# Mutating a nanobody against a STAS/SEC14 domain protein

The target is a STAS/SEC14 domain-containing protein from Hyphomicrobiales.

Target sequence: MFHDTEQWPYIVTLAKGPSTIEDVRAFFDSWNAWLDEGKPFIAIRRFVDEAALVHPDGAPREIKQWFQQNAERIRNQVMAMISIVPESVYEEASRMDAEKLFRVPAGTFSNVDAALHWLEDRVVRPNQLAFDRVAIRAKLET

Starting nanobody, numbered sequentially along the chain: DVQLQESGGGLVQAGGSLRLSCAASGSVSSFFFLGWWRQAPGKEREFVARINKGGNITLADSVKGRFTISIDSAENTLALQMNRLKPEDTAVYYCFAFTRREYWGQGTQVTVSS

This is the structural model for those sequences.
Amino acid sequence: MFHDTEQWPYIVTLAKGPSTIEDVRAFFDSWNAWLDEGKPFIAIRRFVDEAALVHPDGAPREIKQWFQQNAERIRNQVMAMISIVPESVYEEASRMDAEKLFRVPAGTFSNVDAALHWLEDRVVRPNQLAFDRVAIRAKLET
Amino acid sequence: DVQLQESGGGLVQAGGSLRLSCAASGSVSSFFFLGWWRQAPGKEREFVARINKGGNITLADSVKGRFTISIDSAENTLALQMNRLKPEDTAVYYCFAFTRREYWGQGTQVTVSS
Repeated sequence: MFHDTEQWPYIVTLAKGPSTIEDVRAFFDSWNAWLDEGKPFIAIRRFVDEAALVHPDGAPREIKQWFQQNAERIRNQVMAMISIVPESVYEEASRMDAEKLFRVPAGTFSNVDAALHWLEDRVVRPNQLAFDRVAIRAKLET
Repeated sequence: DVQLQESGGGLVQAGGSLRLSCAASGSVSSFFFLGWWRQAPGKEREFVARINKGGNITLADSVKGRFTISIDSAENTLALQMNRLKPEDTAVYYCFAFTRREYWGQGTQVTVSS
């Protein structure tokens, strides 16, 4: 799992292959650090393969607890949450309504272009944000 | 472009109070985030307080119960009321706005003597 903060407020995360419990805890550490800085951000996460959606035993409970404990912090600071998943798991992954869960703009997508188009329409354009689509696409396709 | 100008800093004894103000050139009610960060000598800039566009307020744990953040729409200003000040509150305080991009003021010095 790799995080790229070079294009703030856009934070790009790439996940490839199965995660370990250490990867899950490093994820929490990164999010806590970003939330502690206090500035707004947009989380863009791409799960490159199906294995990236496989969690180690016990991790789903820890992830759920972390999000539940931090839901207020996320709602008040995160401008959008995007998940980009392989086509093969898109239908199942899109059943979760992340927007209702976190009460921030959120969506699940099966390709990078759809995700970035949605982000532009839903968040970038309405807030007149600077948005280097080419640079962000490149980071997502690394 | 947004211009931000802080005022109200100064020297105060521990236990005292100060009120910081930040004048903005754009409408403060339209900003996504407005807030205060501070930087003590030799330290990184740290979050103090924020109001988002929905009116939700967030305070750093170190200032909860002592500091209050507010917007005066009539004066188009952001305020930080600082009570029960401690020497560790000594820092340059920066006004922050996020609308199209981040904007920072020049900062105002707050010094709390023991």

All structures and binding outcomes here are computational predictions, and none has been measured.

## Design 1: Arg50 to Lys

Changing Arg50 to Lys is expected to reduce affinity. This CDR2 arginine hydrogen-bonds to the backbone of target Gly38 and lies against target Gln77. The variant cannot be placed reliably, but lysine keeps the charge, so arginine's reach and flat guanidinium probably matter.

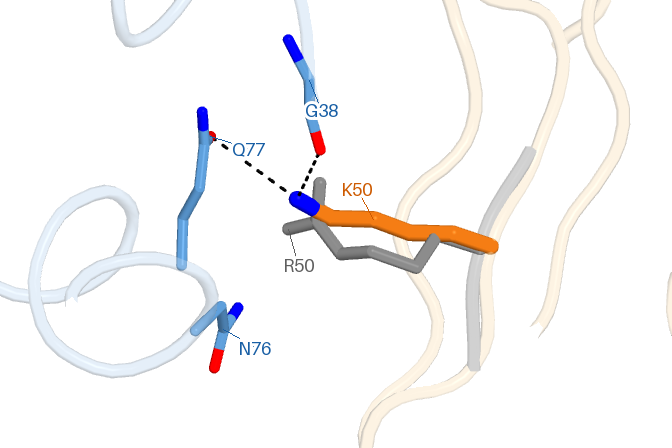
Arg50 to Lys near target Gly38, Asn76 and Gln77, with the old side chain gray, the new one orange and target residues blue. Dashes in these pictures mark polar contacts in a single prediction; some don't hold up in repeat predictions, and the text doesn't count them.

## Design 2: Phe32 to Trp, Asn52 to Ser, Thr58 to Val, Glu102 to Asp

The predicted effect of these mutations is strongly negative. In the baseline, Phe32 rests on target Met79, Asn52 and Thr58 graze target Asn76, and Glu102 forms a salt bridge with target Lys39. A shorter aspartate might strain that bridge, but the pose is uncertain and no mutation is isolated.

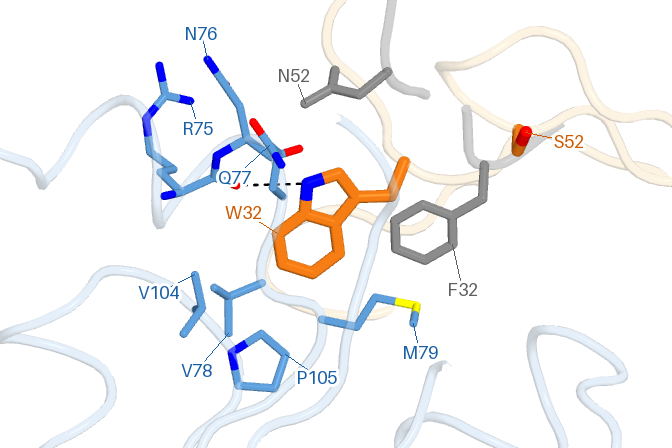
Phe32 to Trp and Asn52 to Ser near target Asn76 and Met79.

## Design 3: Phe32 to Ile, Asn52 to Pro, Thr58 to Trp, Arg100 to Gly

This set is expected to lower affinity. Glycine removes the side chain lying against target Gln128, and proline restricts the CDR2 backbone. Without a dependable model, the cause stays open.

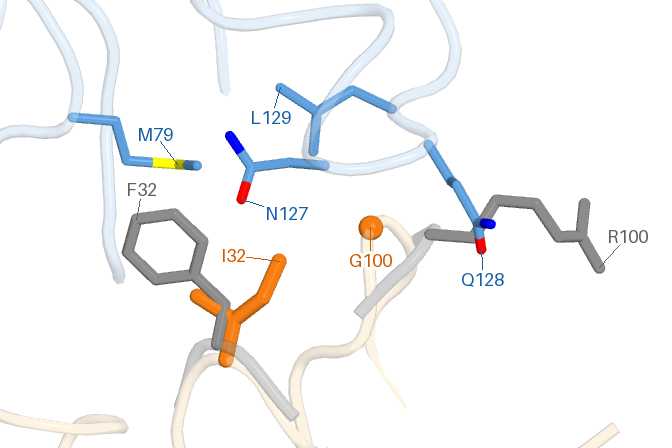
Phe32 to Ile and Arg100 to Gly near target Met79 and Gln128.

## Design 4: Phe33 to Arg

Phe33 to Arg has a large negative predicted effect. The CDR1 ring sits against target Pro40 and Gln77. Arginine yields no trustworthy pose; a charge probably suits this partly nonpolar spot poorly.

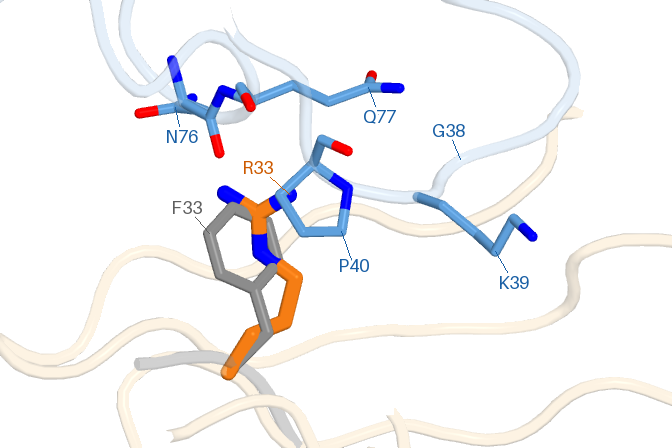
Phe33 to Arg, overlaid on the baseline pose, near target Pro40 and Gln77.

## Design 5: Phe98 to Thr

Affinity is expected to fall sharply with Phe98 to Thr. This CDR3 ring covers a hydrophobic patch of target Trp8, Pro9, Pro40, Met79 and Leu129. The variant's placement is uncertain, but threonine is presumably too small and polar to fill it.

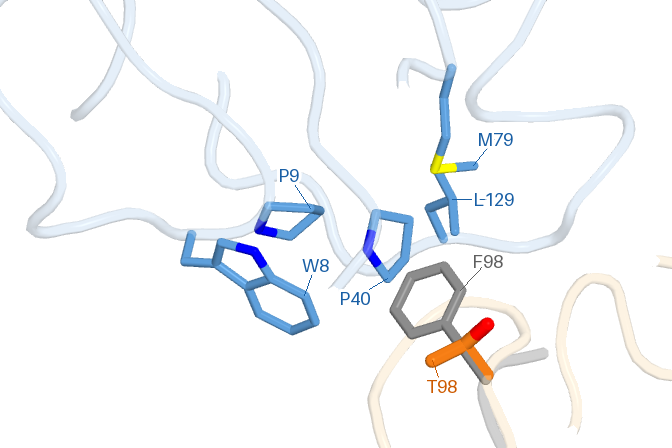
Phe98 to Thr, overlaid on the baseline pose, near target Trp8, Pro40, Met79 and Leu129.

## Design 6: Gly54 to Lys

Gly54 to Lys is expected to enhance affinity greatly. Glycine makes no steady contact, whereas lysine reaches from CDR2 to hydrogen-bond with the backbone of target Arg75. That bond may outweigh the one lost between binder Asn56 and target Asn76. This becomes the baseline.

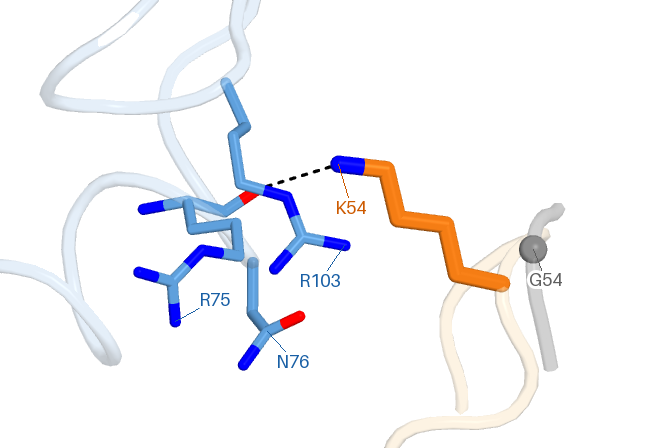
Gly54 to Lys near target Arg75, Asn76 and Arg103.

## Design 7: Phe31 to Met, Phe32 to Ile, Phe33 to Met, Lys53 to Arg

Together these have a positive predicted effect. Ile32 keeps the contact with target Met79 and trades target Pro40 for Asn127, while Met33 takes over the ring's contacts with target Pro40 and Gln77. Position 31 stays off the interface. Arg53 adds a hydrogen bond to target Asn127, although Lys54 loses its own. The credit cannot be divided, and all four mutations enter the baseline.

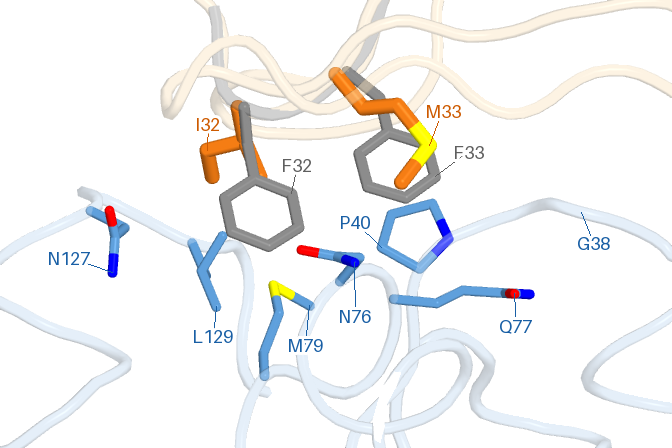
Phe33 to Met and Phe32 to Ile near target Pro40, Gln77, Met79 and Asn127.

## Design 8: Arg100 to Phe

For Arg100 to Phe, the predicted effect is heavily negative. Arg100 lies along target Gln128 and makes a main-chain hydrogen bond with target Ala130. No reliable pose emerges, but a rigid ring may fit this loop less well than a flexible chain.

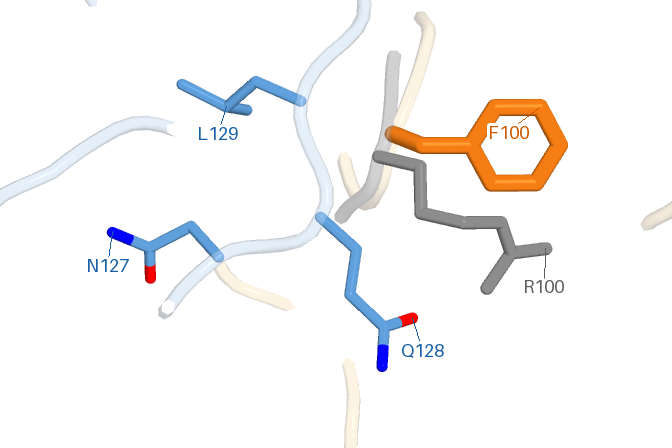
Arg100 to Phe near target Asn127, Gln128 and Leu129.

## Design 9: Leu34 to Val, Arg53 to Asn, Lys54 to Arg, Thr99 to Val

The predicted effect here is roughly neutral. Asn53 gives up the bond to target Asn127, while Arg54 gains one to the backbone of target Arg75 but brings like charges close. Position 34 stays off the target, and position 99 still only brushes it. Gains and losses may cancel, and the baseline stands.

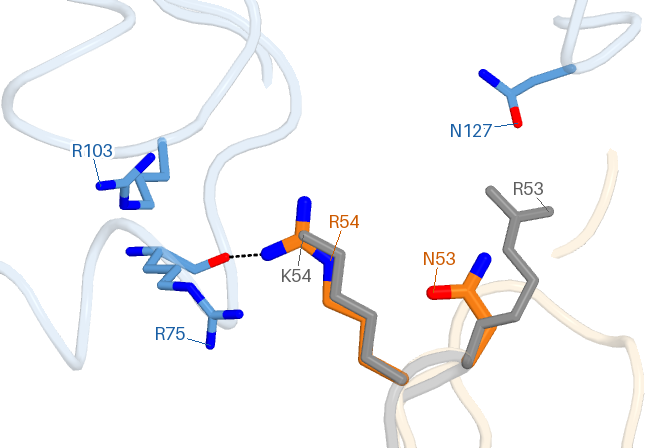
Lys54 to Arg and Arg53 to Asn near target Arg75, Arg103 and Asn127.

## Design 10: Ile32 to Val, Asn52 to Lys, Phe96 to Thr, Glu102 to Leu

This combination is expected to reduce affinity substantially. In the baseline, Asn52 bonds to the backbone of target Asn76, Phe96 lies on target Lys39 and Pro40, and Glu102 pairs with that lysine. Leucine cannot form the salt bridge, but the unresolved pose leaves the cause unclear.

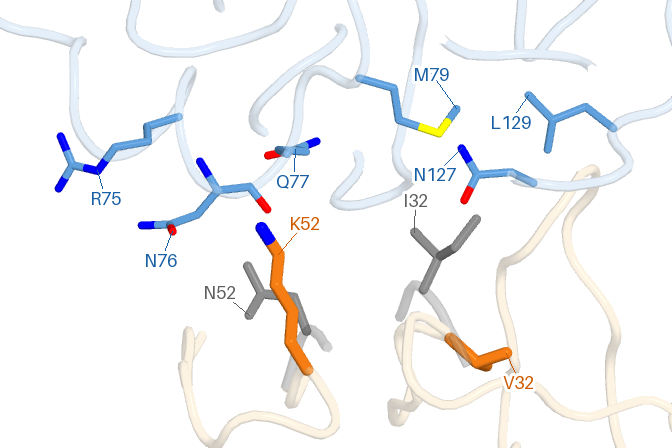
Asn52 to Lys and Ile32 to Val, overlaid on the baseline pose, near target Asn76, Met79 and Asn127.

## Design 11: Asn52 to Pro

Asn52 to Pro carries a strongly negative predicted effect. Proline cannot donate the hydrogen bond to the backbone of target Asn76. Binder Phe47 also leaves target Gly38, and binder Asn56 leaves target Asn76, suggesting a wider shift around CDR2.

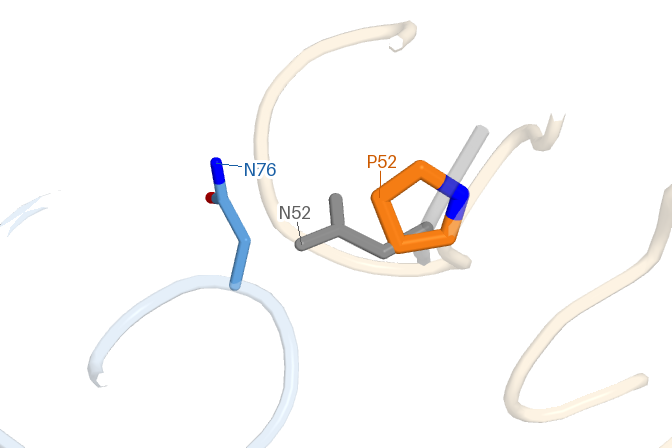
Asn52 to Pro beside target Asn76.

## Design 12: Leu34 to Val

On its own, Leu34 to Val is expected to enhance affinity. Neither side chain steadily touches the target, yet Asn52 gains a second hydrogen bond to target Asn76 and Lys54 regains the backbone of target Arg75. Valine may help indirectly by settling the loops, a benefit perhaps masked in design 9. It joins the baseline.

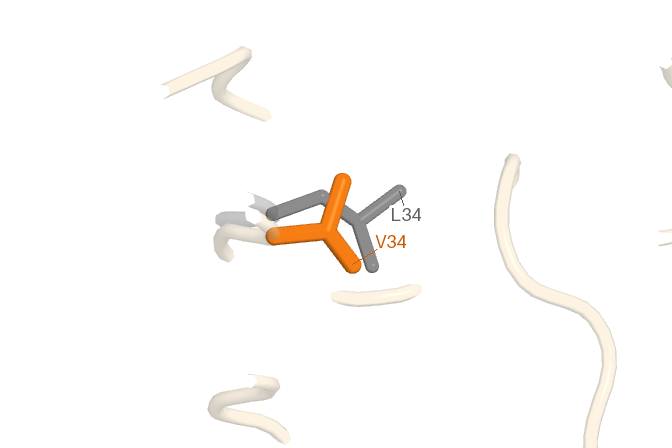
Leu34 to Val, with no target residue close enough to draw.

## Design 13: Asn56 to Gly

The predicted effect of Asn56 to Gly is negative. Asparagine rests against target Asn76, which glycine only grazes. Binder Met33 picks up target Gln77, but Arg100 loses its main-chain bond to target Ala130, so the cost may extend beyond CDR2.

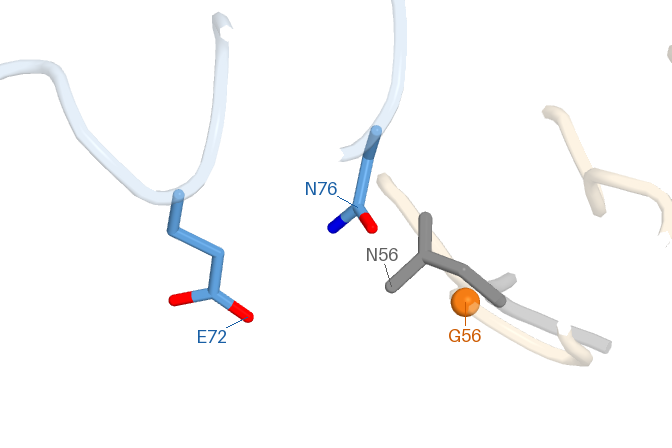
Asn56 to Gly near target Glu72 and Asn76.

## Design 14: Ile32 to Gln

Ile32 to Gln is expected to weaken binding. Isoleucine leans on target Asn127, while glutamine hydrogen-bonds to it and touches target Met79. The contacts do not explain the loss, though shielding a polar amide from water may cost more than the bond returns.

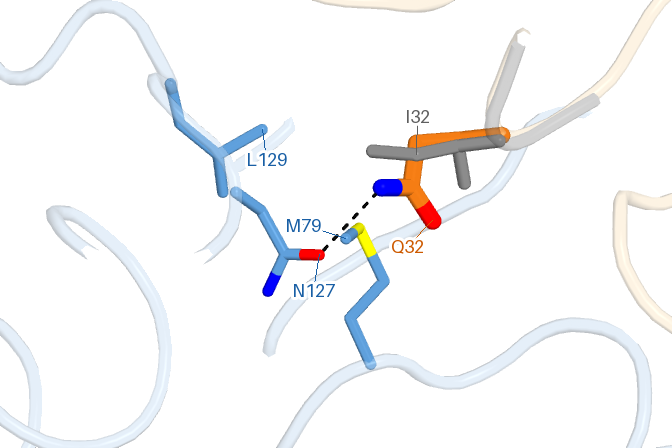
Ile32 to Gln near target Met79, Asn127 and Leu129.

## Design 15: Asn52 to His, Arg53 to Tyr, Phe96 to Tyr, Arg100 to Met

A large drop in affinity is expected from this group. Tyr96 and Met100 preserve their predecessors' contacts. His52 loses both bonds to target Asn76, Tyr53 loses target Asn127, and Lys54 releases target Arg75. Although binder Asn56 now bonds to target Asn76, the disrupted CDR2 network is the likeliest cause.

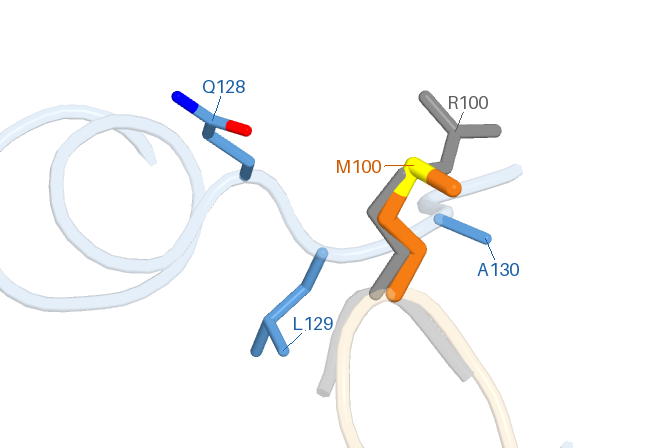
Arg100 to Met near target Gln128, Leu129 and Ala130.

## Design 16: Arg50 to Phe, Asn56 to Ser, Arg100 to Phe, Arg101 to Val

These mutations have a markedly negative predicted effect. Phenylalanine cannot reproduce Arg50's hydrogen bonds to target Gly38 and Gln77, and Phe100 already fared badly alone. Arg101 has no steady contact to lose. The variant's pose is too uncertain to say more.

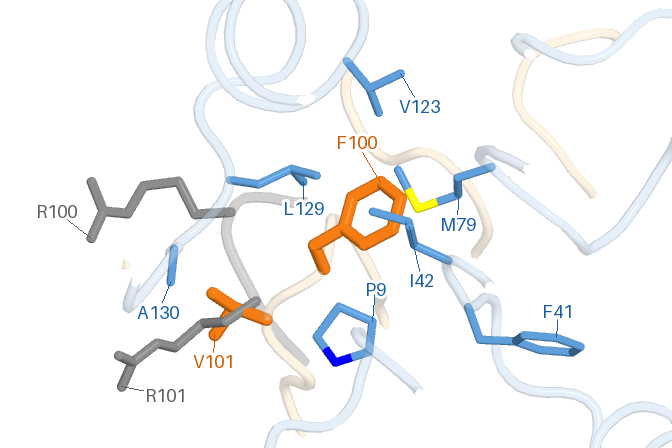
Arg100 to Phe and Arg101 to Val, overlaid on the baseline pose, near target Leu129 and Ala130.

## Design 17: Phe96 to Gln

Phe96 to Gln is expected to reduce affinity severely. The ring lies on target Lys39 and Pro40, whereas glutamine holds neither. Binder Phe98 also loses target Met79, and Asn52 and Lys54 each lose a hydrogen bond, while Asn56 gains one. The ring probably helps seat the whole interface.

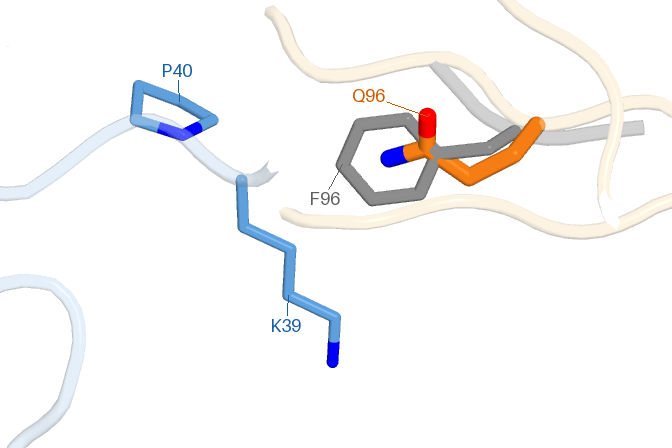
Phe96 to Gln near target Lys39 and Pro40.

## What this target wants from a binder

Design 12 is the best overall, with a confidently modelled interface and much better predicted binding than the start. It carries Met31, Ile32, Met33, Val34, Arg53 and Lys54.

Final sequence: DVQLQESGGGLVQAGGSLRLSCAASGSVSSMIMVGWWRQAPGKEREFVARINRKGNITLADSVKGRFTISIDSAENTLALQMNRLKPEDTAVYYCFAFTRREYWGQGTQVTVSS

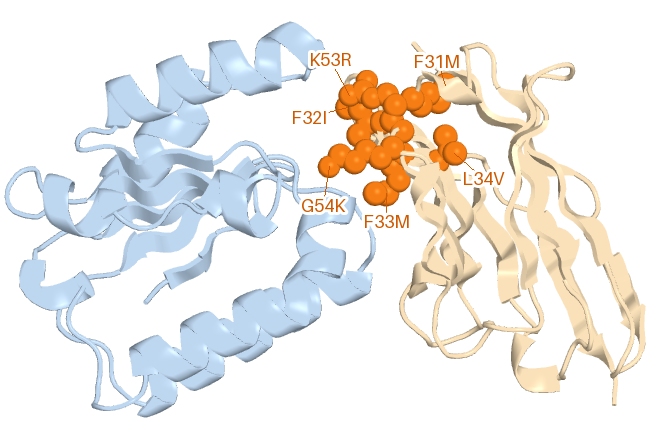
The final complex, with the target pale blue, the binder pale orange and side chains that differ from the start as orange spheres.

The predictions favor a nonpolar center: binder Phe96 on target Lys39 and Pro40, Phe98 on target Pro9, Pro40, Met79 and Leu129, and hydrophobic side chains at 32 and 33. Behind the interface, they prefer valine to leucine at 34.

Around that center they favor hydrogen-bond donors in CDR2. Binder Arg50 engages target Gly38 and Gln77, Asn52 holds target Asn76 with Asn56 alongside, Arg53 reaches target Asn127, and Lys54 reaches the backbone of target Arg75. Binder Arg100 runs along target Gln128 and Ala130. Framework Trp37 and Phe47 against target Gly38, and the Glu102 salt bridge to target Lys39, complete the interface, though none of these is tested alone.

The predictions argue against small or polar replacements for the two CDR3 rings, and against glutamine at 32, arginine at 33, lysine at 50, proline at 52, glycine at 56 and phenylalanine at 100.